User: A phenylalanine on the target, a helix-turn-helix protein from Anaerotruncus, lies against all three helices of a 66-residue minibinder.

The target, possibly a single domain: MGLTKVSTFQDRLKTALGNMTATDLAKKIGLSKQAISTYMTGVRSPKQPVIAALASALNVNEAWLLGYDVSQERGNFDLYIASQDVPDYVKSTCKTDDDIKSLLQIFFSEDEINILFDYRELNKQGKEYIRQTMEMARAAYKKDHPISNVETG

The starting binder: SRAAELRSFADAREYIIDAARRLLEYRRRGDEEGYEEVLAEAREFRPGLSDERVRVFRRVLIALVL

Folding the sequences together gives this model.
Amino acid sequence: MGLTKVSTFQDRLKTALGNMTATDLAKKIGLSKQAISTYMTGVRSPKQPVIAALASALNVNEAWLLGYDVSQERGNFDLYIASQDVPDYVKSTCKTDDDIKSLLQIFFSEDEINILFDYRELNKQGKEYIRQTMEMARAAYKKDHPISNVETG
Amino acid sequence: SRAAELRSFADAREYIIDAARRLLEYRRRGDEEGYEEVLAEAREFRPGLSDERVRVFRRVLIALVL
């Protein structure tokens, strides 16, 4: 399974530009207004360094700008989209807590996973106690005290 | 590199879903060697993700457990 191209660079560039003028964009990345105009109309296709500069200046995902079916947001993996794909996979495939733990091991240490599941087992009052205690610990021990950097959600 | 190729071919989301699928298959079969190999591979390619994308994945996964 790989990336699917569902749009063109030209359409994505127009979308990302929004209300900004071609002159403003050209100034921002150090190109002529003419060059930007030729990219907008499709007369010329920019090379990779220009594509990267455009994505950065417009604050969009580079692969999205190229027309791929991914999130437009540069610094946001599109939490909504990721949540829908990942939750559906988890619900359909993970039958036990051990299944879920296997998925978590890609991104979390064993200690972090254990803390997360221990927290899940707490009632509302227990969860609130842990949250408050963690806030106090972060205030007192995070900056100048070499204790754990582990956090609970 | 392989990490760079992954970012250019597929969304990091697609890679992680595929890795998780393989992890579960090996675990259910009791194949510890296969499981550890897939896990090591997935963790090796994780640094090819931006810190922001890693934070997004971690937050989504936490929400799914809670």

What do the outcomes rest on?

Advisor: Structures and outcomes alike are computed, reflecting a model's view of each interface rather than measurements. That phenylalanine is target Phe107. Each trial makes swaps in the incumbent, the best binder so far.

User: Binder Asp11, in helix 1, has no steady target contact. Characterise the effect of p.Asp11Glu.

Advisor: Neutral: predicted binding is unaltered. Glu11 keeps the charge and also stays off the target, though the pose shifts. The starting design remains the incumbent.

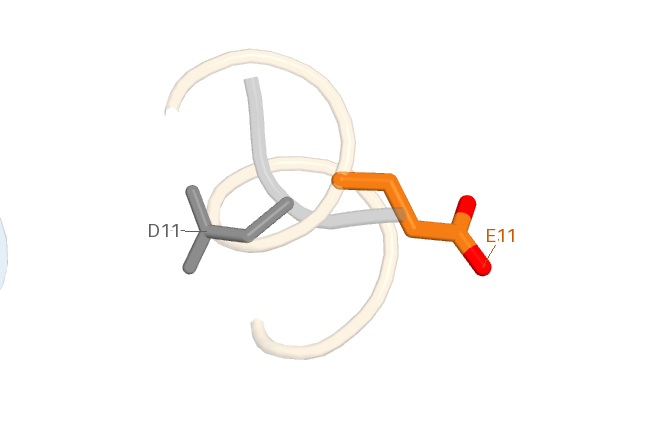
The p.Asp11Glu site, with the old side chain gray and the new orange; target residues, blue in these close-ups, are too distant to appear. Throughout, dashed lines are the polar contacts of just the one model drawn; the description keeps to bonds found in a majority of the models.

User: In helix 3, Val56 rests on target Leu79 and Phe57 on target Phe107. Does p.Val56Ile/p.Phe57Asp hurt binding?

Advisor: No, it is predicted to help, and both swaps carry forward. In a shifted pose, Ile56 has no steady contact, while Asp57 hydrogen-bonds to target Tyr89. That bond may contribute, but neither swap is tested alone.

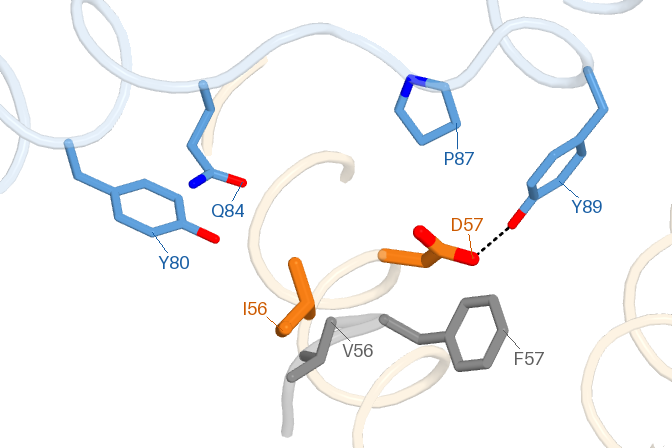
The p.Val56Ile/p.Phe57Asp sites with target Tyr80, Gln84, Pro87 and Tyr89.

User: Tyr35, in helix 2, hydrogen-bonds to target Ser102 and Gln105; the terminal Leu66 lies against target Leu116 and Tyr119. Say what p.Tyr35Met/p.Leu66Glu does to the interaction.

Advisor: It loosens the modelled interaction greatly, leaving no reliable pose. Losing the hydroxyl or putting a charge against nonpolar surface could each be responsible.

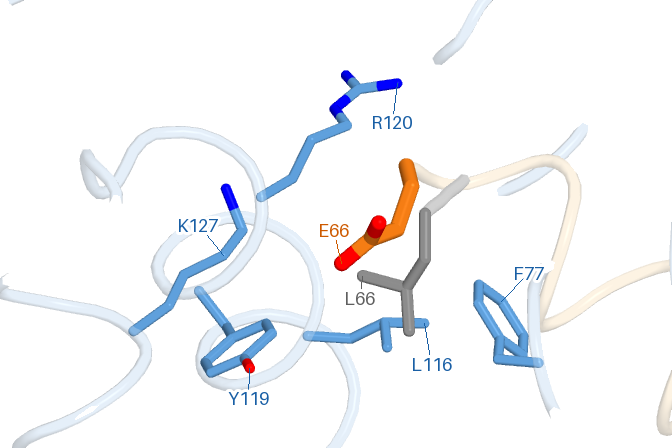
The p.Leu66Glu site on the earlier pose, with target Leu116, Tyr119 and Arg120.

User: Arg53, in helix 3, makes no lasting target contact. Would replacing the incumbent with p.Arg53Gln improve our hit?

Advisor: No, it is a large predicted setback. Gln53 makes none either. Binder Arg27 loses its salt bridge to target Asp99, but nothing local explains why.

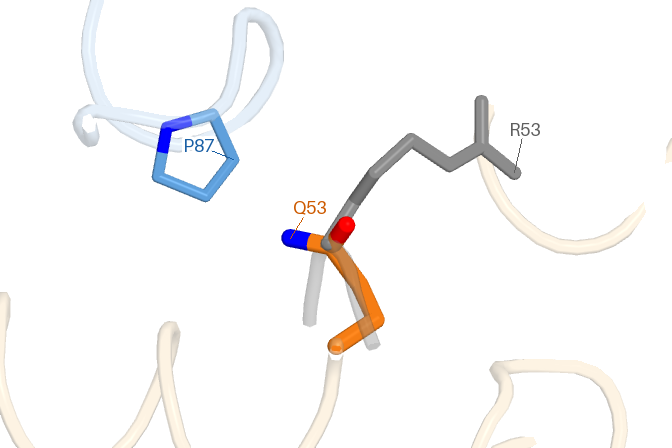
The p.Arg53Gln site with target Pro87.

User: Arg13, in helix 1, only grazes target Pro87 and Tyr89. If I drop p.Arg13Ser from the panel, do I miss a better binder?

Advisor: No, predicted binding declines sharply, and the pose becomes uncertain. Such faint contacts don't explain the loss.

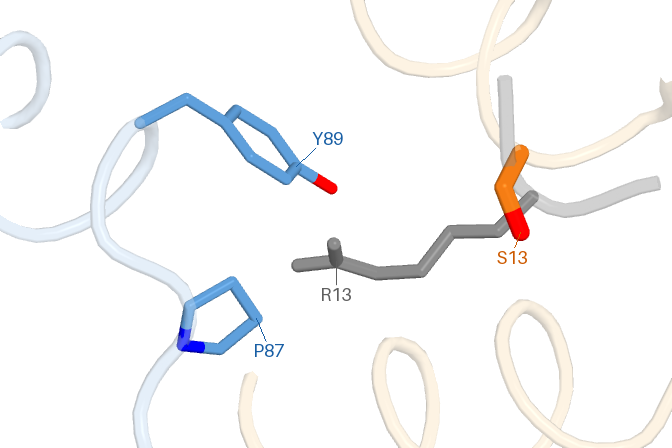
The p.Arg13Ser site with target Pro87 and Tyr89.

User: Leu23, in helix 1, meets target Ile106, and the loop residue Leu49 meets target Phe107. Characterise p.Leu23Glu/p.Leu49Val.

Advisor: Very unfavourable: predicted binding suffers, with no dependable pose. A carboxylate probably suits this greasy patch poorly, and valine has less reach, but their effects can't be separated.

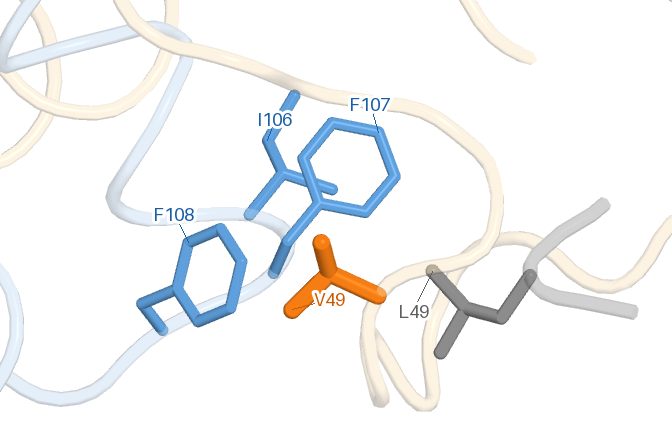
The p.Leu49Val site on the earlier pose, with target Ile106, Phe107 and Phe108.

User: Leu39, in helix 2, leans on target Gln105 and Ile106, and Leu66 on target Leu116 and Tyr119. Does p.Leu39Phe/p.Leu66Lys hurt?

Advisor: Yes, it badly hurts predicted binding, and no trustworthy pose emerges. The ring may crowd its neighbours, or position 66 may tolerate neither charge.

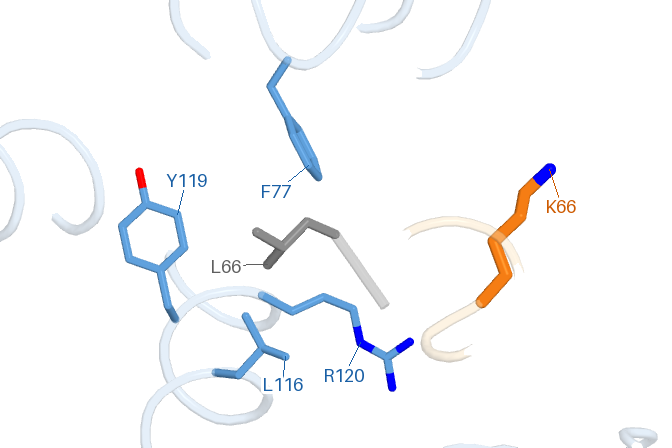
The p.Leu66Lys site on the earlier pose, with target Leu116, Tyr119 and Arg120.

User: Ser8, in helix 1, has no steady target partner. Say what p.Ser8Thr does.

Advisor: Nothing notable; the modelled interaction holds. Thr8 also stays clear of the target, so its extra methyl probably matters little. The incumbent stays.

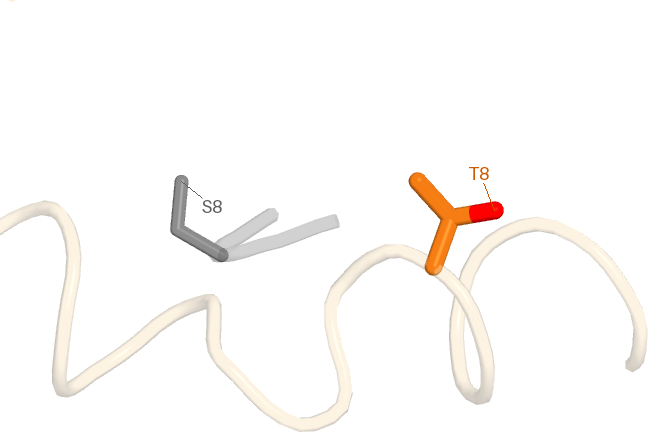
The p.Ser8Thr site, with no target residue close enough to draw.

User: Leu39 contacts target Gln105 and Ile106, while Leu64, in helix 3, brushes target Val86, Val90, Ile100 and Arg120. Would p.Leu39Met/p.Leu64Met improve our hit?

Advisor: No, it is a predicted setback. Met64 reaches target Phe77, Tyr80, Val90 and Ile100, but binder Met39, Ala42 and Arg43 all stop packing against target Ile106. Loosening helix 2 plausibly outweighs the gain.

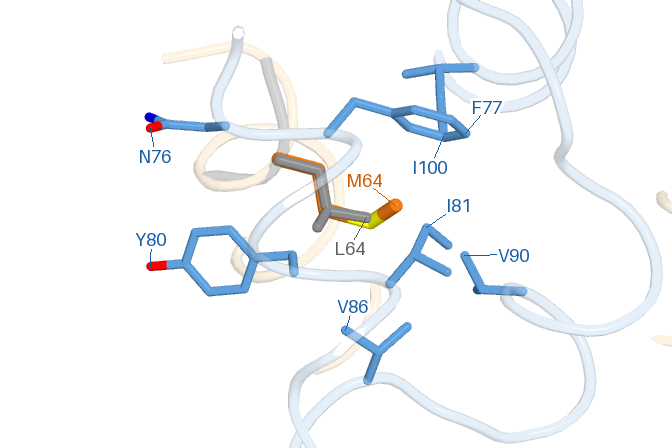
The p.Leu64Met site with target Phe77, Tyr80, Val90 and Ile100.

User: Arg27, in helix 1, touches target Asp98, salt-bridges Asp99 and hydrogen-bonds to Ser102. Val65, in helix 3, nestles against target Leu116, Phe117 and Arg120. Would skipping p.Arg27Glu/p.Val65Ala mean missing a better binder?

Advisor: No, expected binding falls steeply, without a credible pose. Glutamate would face two target acids, and alanine would fill less space. Either could be to blame.

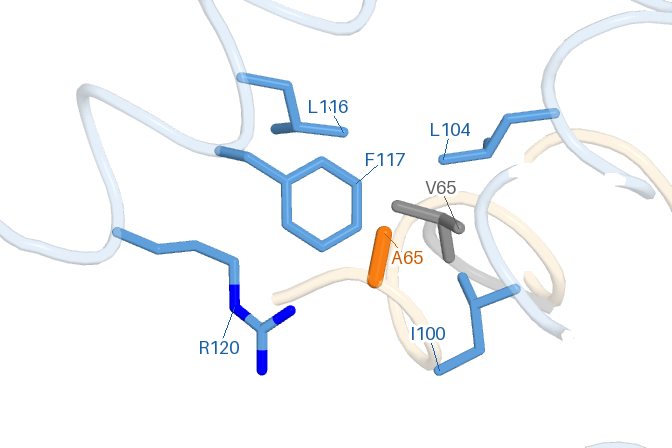
The p.Val65Ala site with target Leu104, Leu116, Phe117 and Arg120.

User: Characterise p.Val65Gln alone, which replaces that same valine against target Leu116, Phe117 and Arg120.

Advisor: Strongly unfavourable in the prediction, again with no settled pose. This isolates position 65: a longer, polar side chain seems ill suited to a mostly hydrophobic pocket.

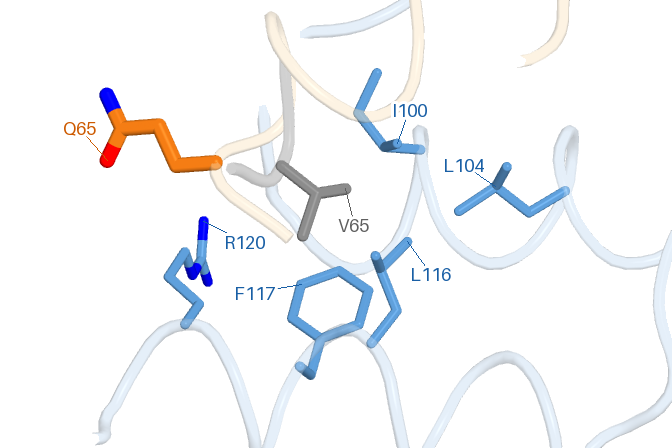
The p.Val65Gln site on the earlier pose, with target Leu116, Phe117 and Arg120.

User: Leu23 sits on target Ile106, and Arg27 engages target Asp98, Asp99 and Ser102. Does p.Leu23Arg/p.Arg27Met hurt?

Advisor: Yes, it hurts predicted binding. Arg23 hydrogen-bonds to target Gln105 and the Ser102 backbone, while Met27 only skims target Asp99. The new bonds apparently don't repay the lost packing and salt bridge.

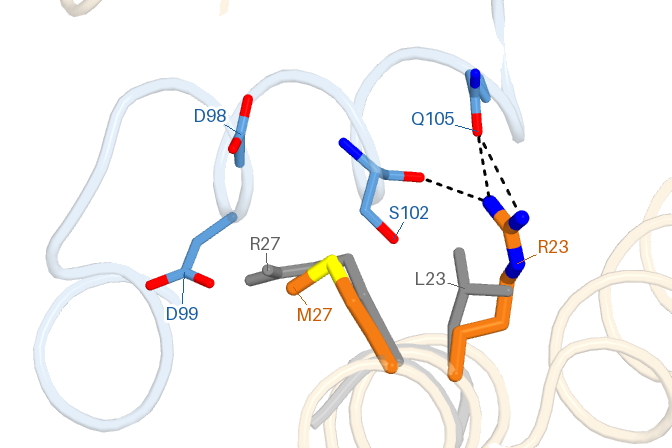
The p.Leu23Arg/p.Arg27Met sites with target Asp98, Asp99, Ser102 and Gln105.

User: Arg13 grazes target Pro87 and Tyr89, and Pro47, in helix 2, has no steady contact. Say what p.Arg13Ser/p.Pro47Ala does.

Advisor: It tightens the modelled interaction, making this the incumbent. The pose shifts: Ser13 hydrogen-bonds to target Tyr89, and binder Ile16 meets target Phe107. Since Ser13 alone fares badly, Ala47 makes the difference in this pairing. It stays off the target, so perhaps removing proline lets the helix settle differently.

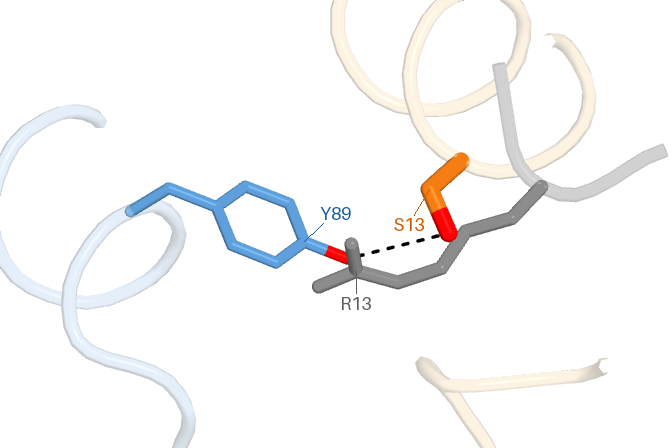
The p.Arg13Ser site with target Tyr89.

User: Asp57 now makes only glancing contact with target Phe107. Would p.Asp57Tyr improve our hit?

Advisor: Yes, it is a predicted improvement, and it carries forward. Tyr57 packs against target Ser83, Val86 and Phe107, which plausibly suit a ring better than a charge in this pose. The binder shifts, its Arg2 gaining a salt bridge to target Asp78 as its Ser13 leaves target Tyr89.

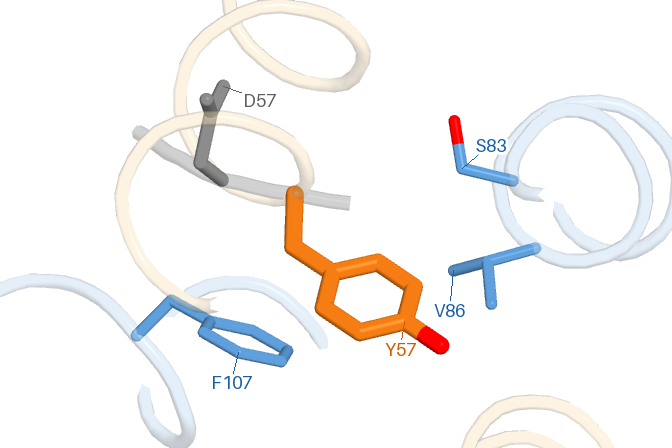
The p.Asp57Tyr site with target Ser83, Val86 and Phe107.

User: Arg46, in helix 2, lies against target Ile106 and Phe107 and hydrogen-bonds to the Ile106 backbone. Tyr57 spans target Ser83, Val86 and Phe107. Would omitting p.Arg46Leu/p.Tyr57Val cost me a better binder?

Advisor: No, predicted binding declines. Leu46 keeps the packing but not the bond, Val57 retains only target Phe107, and binder Arg2 loses its salt bridge as the pose moves. Either swap could account for the decline.

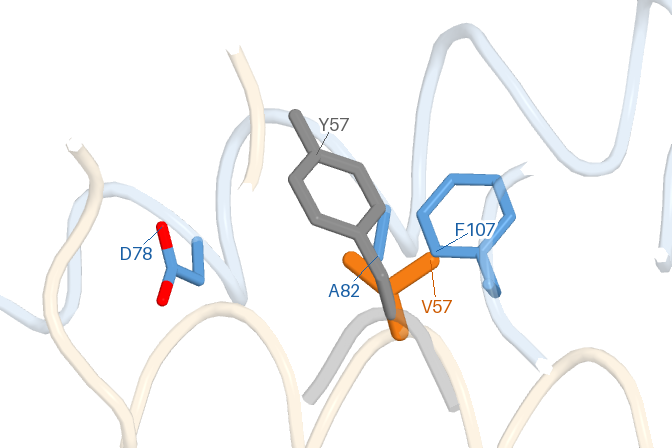
The p.Tyr57Val site with target Asp78, Ala82 and Phe107.

User: Ile17, in helix 1, contacts target Asp85, Val86 and Tyr89; Val54, in helix 3, just reaches target Phe107. Characterise p.Ile17Tyr/p.Val54Trp.

Advisor: Very unfavourable: modelled binding suffers. Tyr17 meets target Tyr89, Val90 and Leu103, and Trp54 meets target Phe107 and Phe108. The added bulk may displace the binder, whose Arg2 and Phe9 lose target Asp78 and Leu79 respectively.

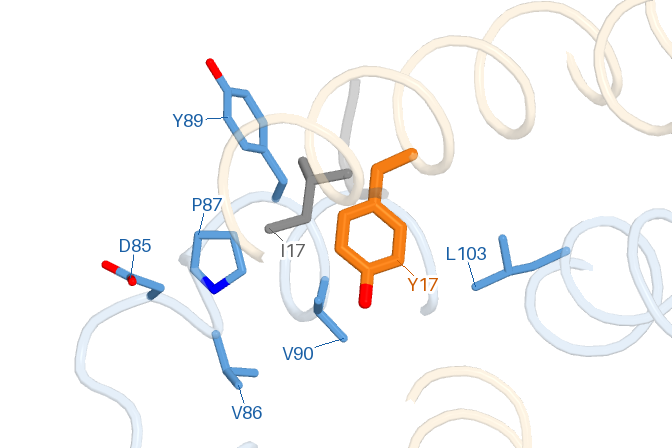
The p.Ile17Tyr site with target Tyr89, Val90 and Leu103.

User: Leu24, in helix 1, touches target Asp99, and Val65 touches target Leu116 and Phe117. Does p.Leu24Ala/p.Val65Leu hurt?

Advisor: Yes, severely, by prediction. Ala24 loses contact, Leu65 additionally reaches target Ile100 and Arg120, and the pose shifts. Position 65 may need valine's shape as well as its greasiness, though the shortened residue 24 could be responsible.

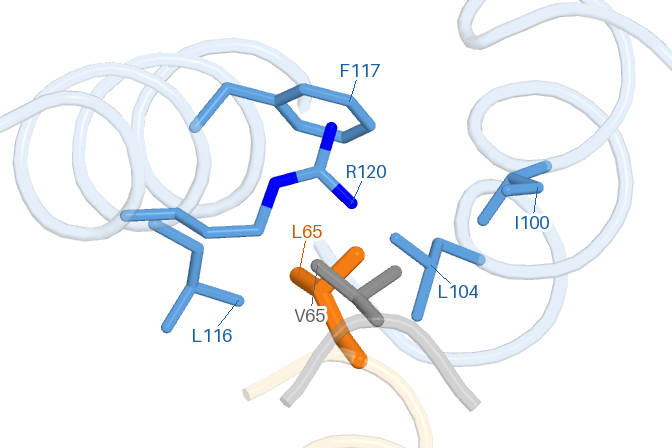
The p.Val65Leu site with target Ile100, Leu116, Phe117 and Arg120.

User: Ala20, in helix 1, sits against target Tyr89 and Leu103. Say what p.Ala20Met does.

Advisor: It tightens the predicted interaction and becomes the incumbent. Met20 keeps both partners and adds target Val86, Val90 and Ile106, while binder Leu23 and Leu24 close onto target Leu103. The flexible chain probably fills hydrophobic space that alanine leaves empty.

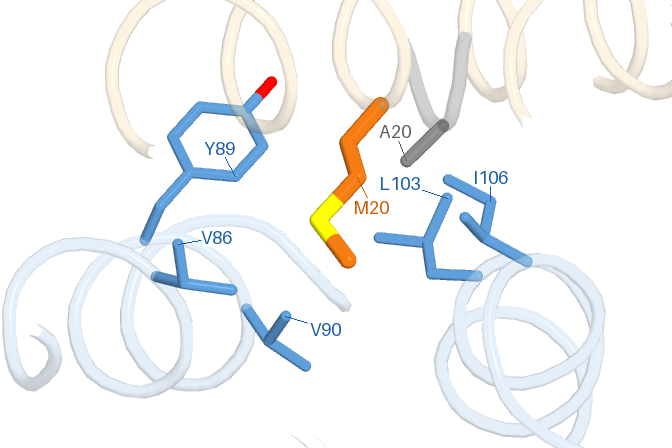
The p.Ala20Met site with target Val86, Tyr89, Val90, Leu103 and Ile106.

User: Val60, in helix 3, rests on target Tyr80 and Pro87, and Leu66 on target Leu116, Tyr119 and Arg120. Would p.Val60Met/p.Leu66Gln improve our hit?

Advisor: No, it is a predicted setback. Met60 adds target Ser83 and Gln84, but Gln66 keeps only a faint touch on target Arg120, and binder Glu5 loses its salt bridge to target Arg74. Lost terminal packing is a plausible, unproven cause.

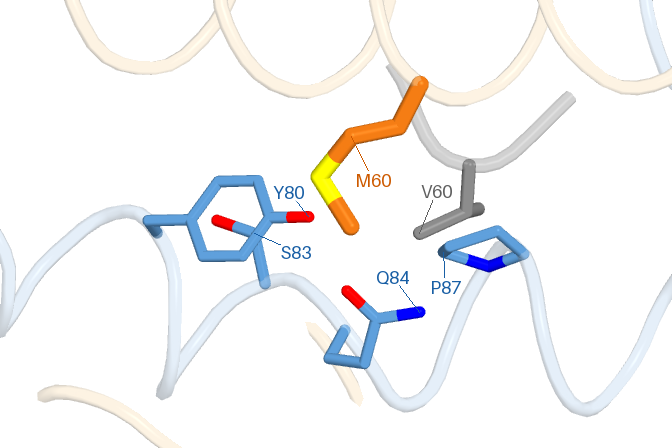
The p.Val60Met site with target Tyr80, Ser83, Gln84 and Pro87.

User: Which design comes out best, and what does this target want?

Advisor: The best carries p.Arg13Ser/p.Ala20Met/p.Pro47Ala/p.Val56Ile/p.Phe57Tyr. It is predicted to bind far better than the start, with a confidently modelled interface.

Its sequence: SRAAELRSFADASEYIIDAMRRLLEYRRRGDEEGYEEVLAEAREFRAGLSDERVRIYRRVLIALVL

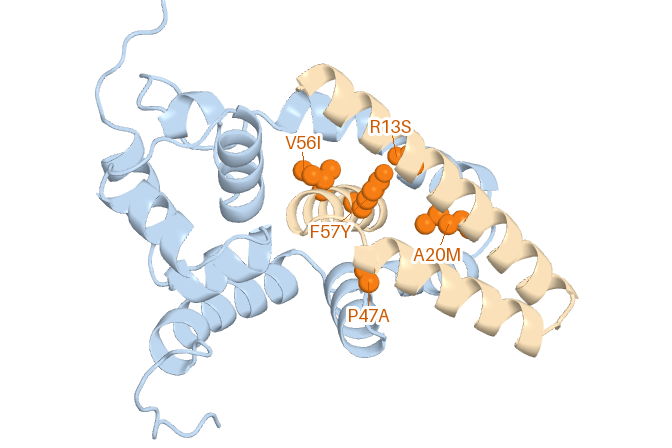
The final complex, with the target pale blue, the binder pale orange and side chains that differ from the start as orange spheres.

The predictions favour a fitted hydrophobic centre. Binder Met20 fills the space among target Val86, Tyr89, Val90, Leu103 and Ile106, and an aromatic Tyr57 joins binder Ile16 and Leu61 around target Phe107. Leucines at binder positions 23 and 39 cover target Ile106, while a compact Val65 and a nonpolar Leu66 meet the patch around target Leu116.

At the rim, the favoured design places binder Arg27 and Arg28 at target Asp99, Arg2 at target Asp78, and Arg46 at the target Ile106 backbone. It also retains Arg53 and pairs Ser13 with Ala47, for reasons the contacts leave unclear.

The predictions argue against glutamine at binder position 65. More tentatively, because those swaps come in pairs, they disfavour charged or polar residues at 23 and 66, removing the positive charge at 27, and large rings at 17 and 54 together. Extra contacts appear to help only when the rest of the interface stays well seated.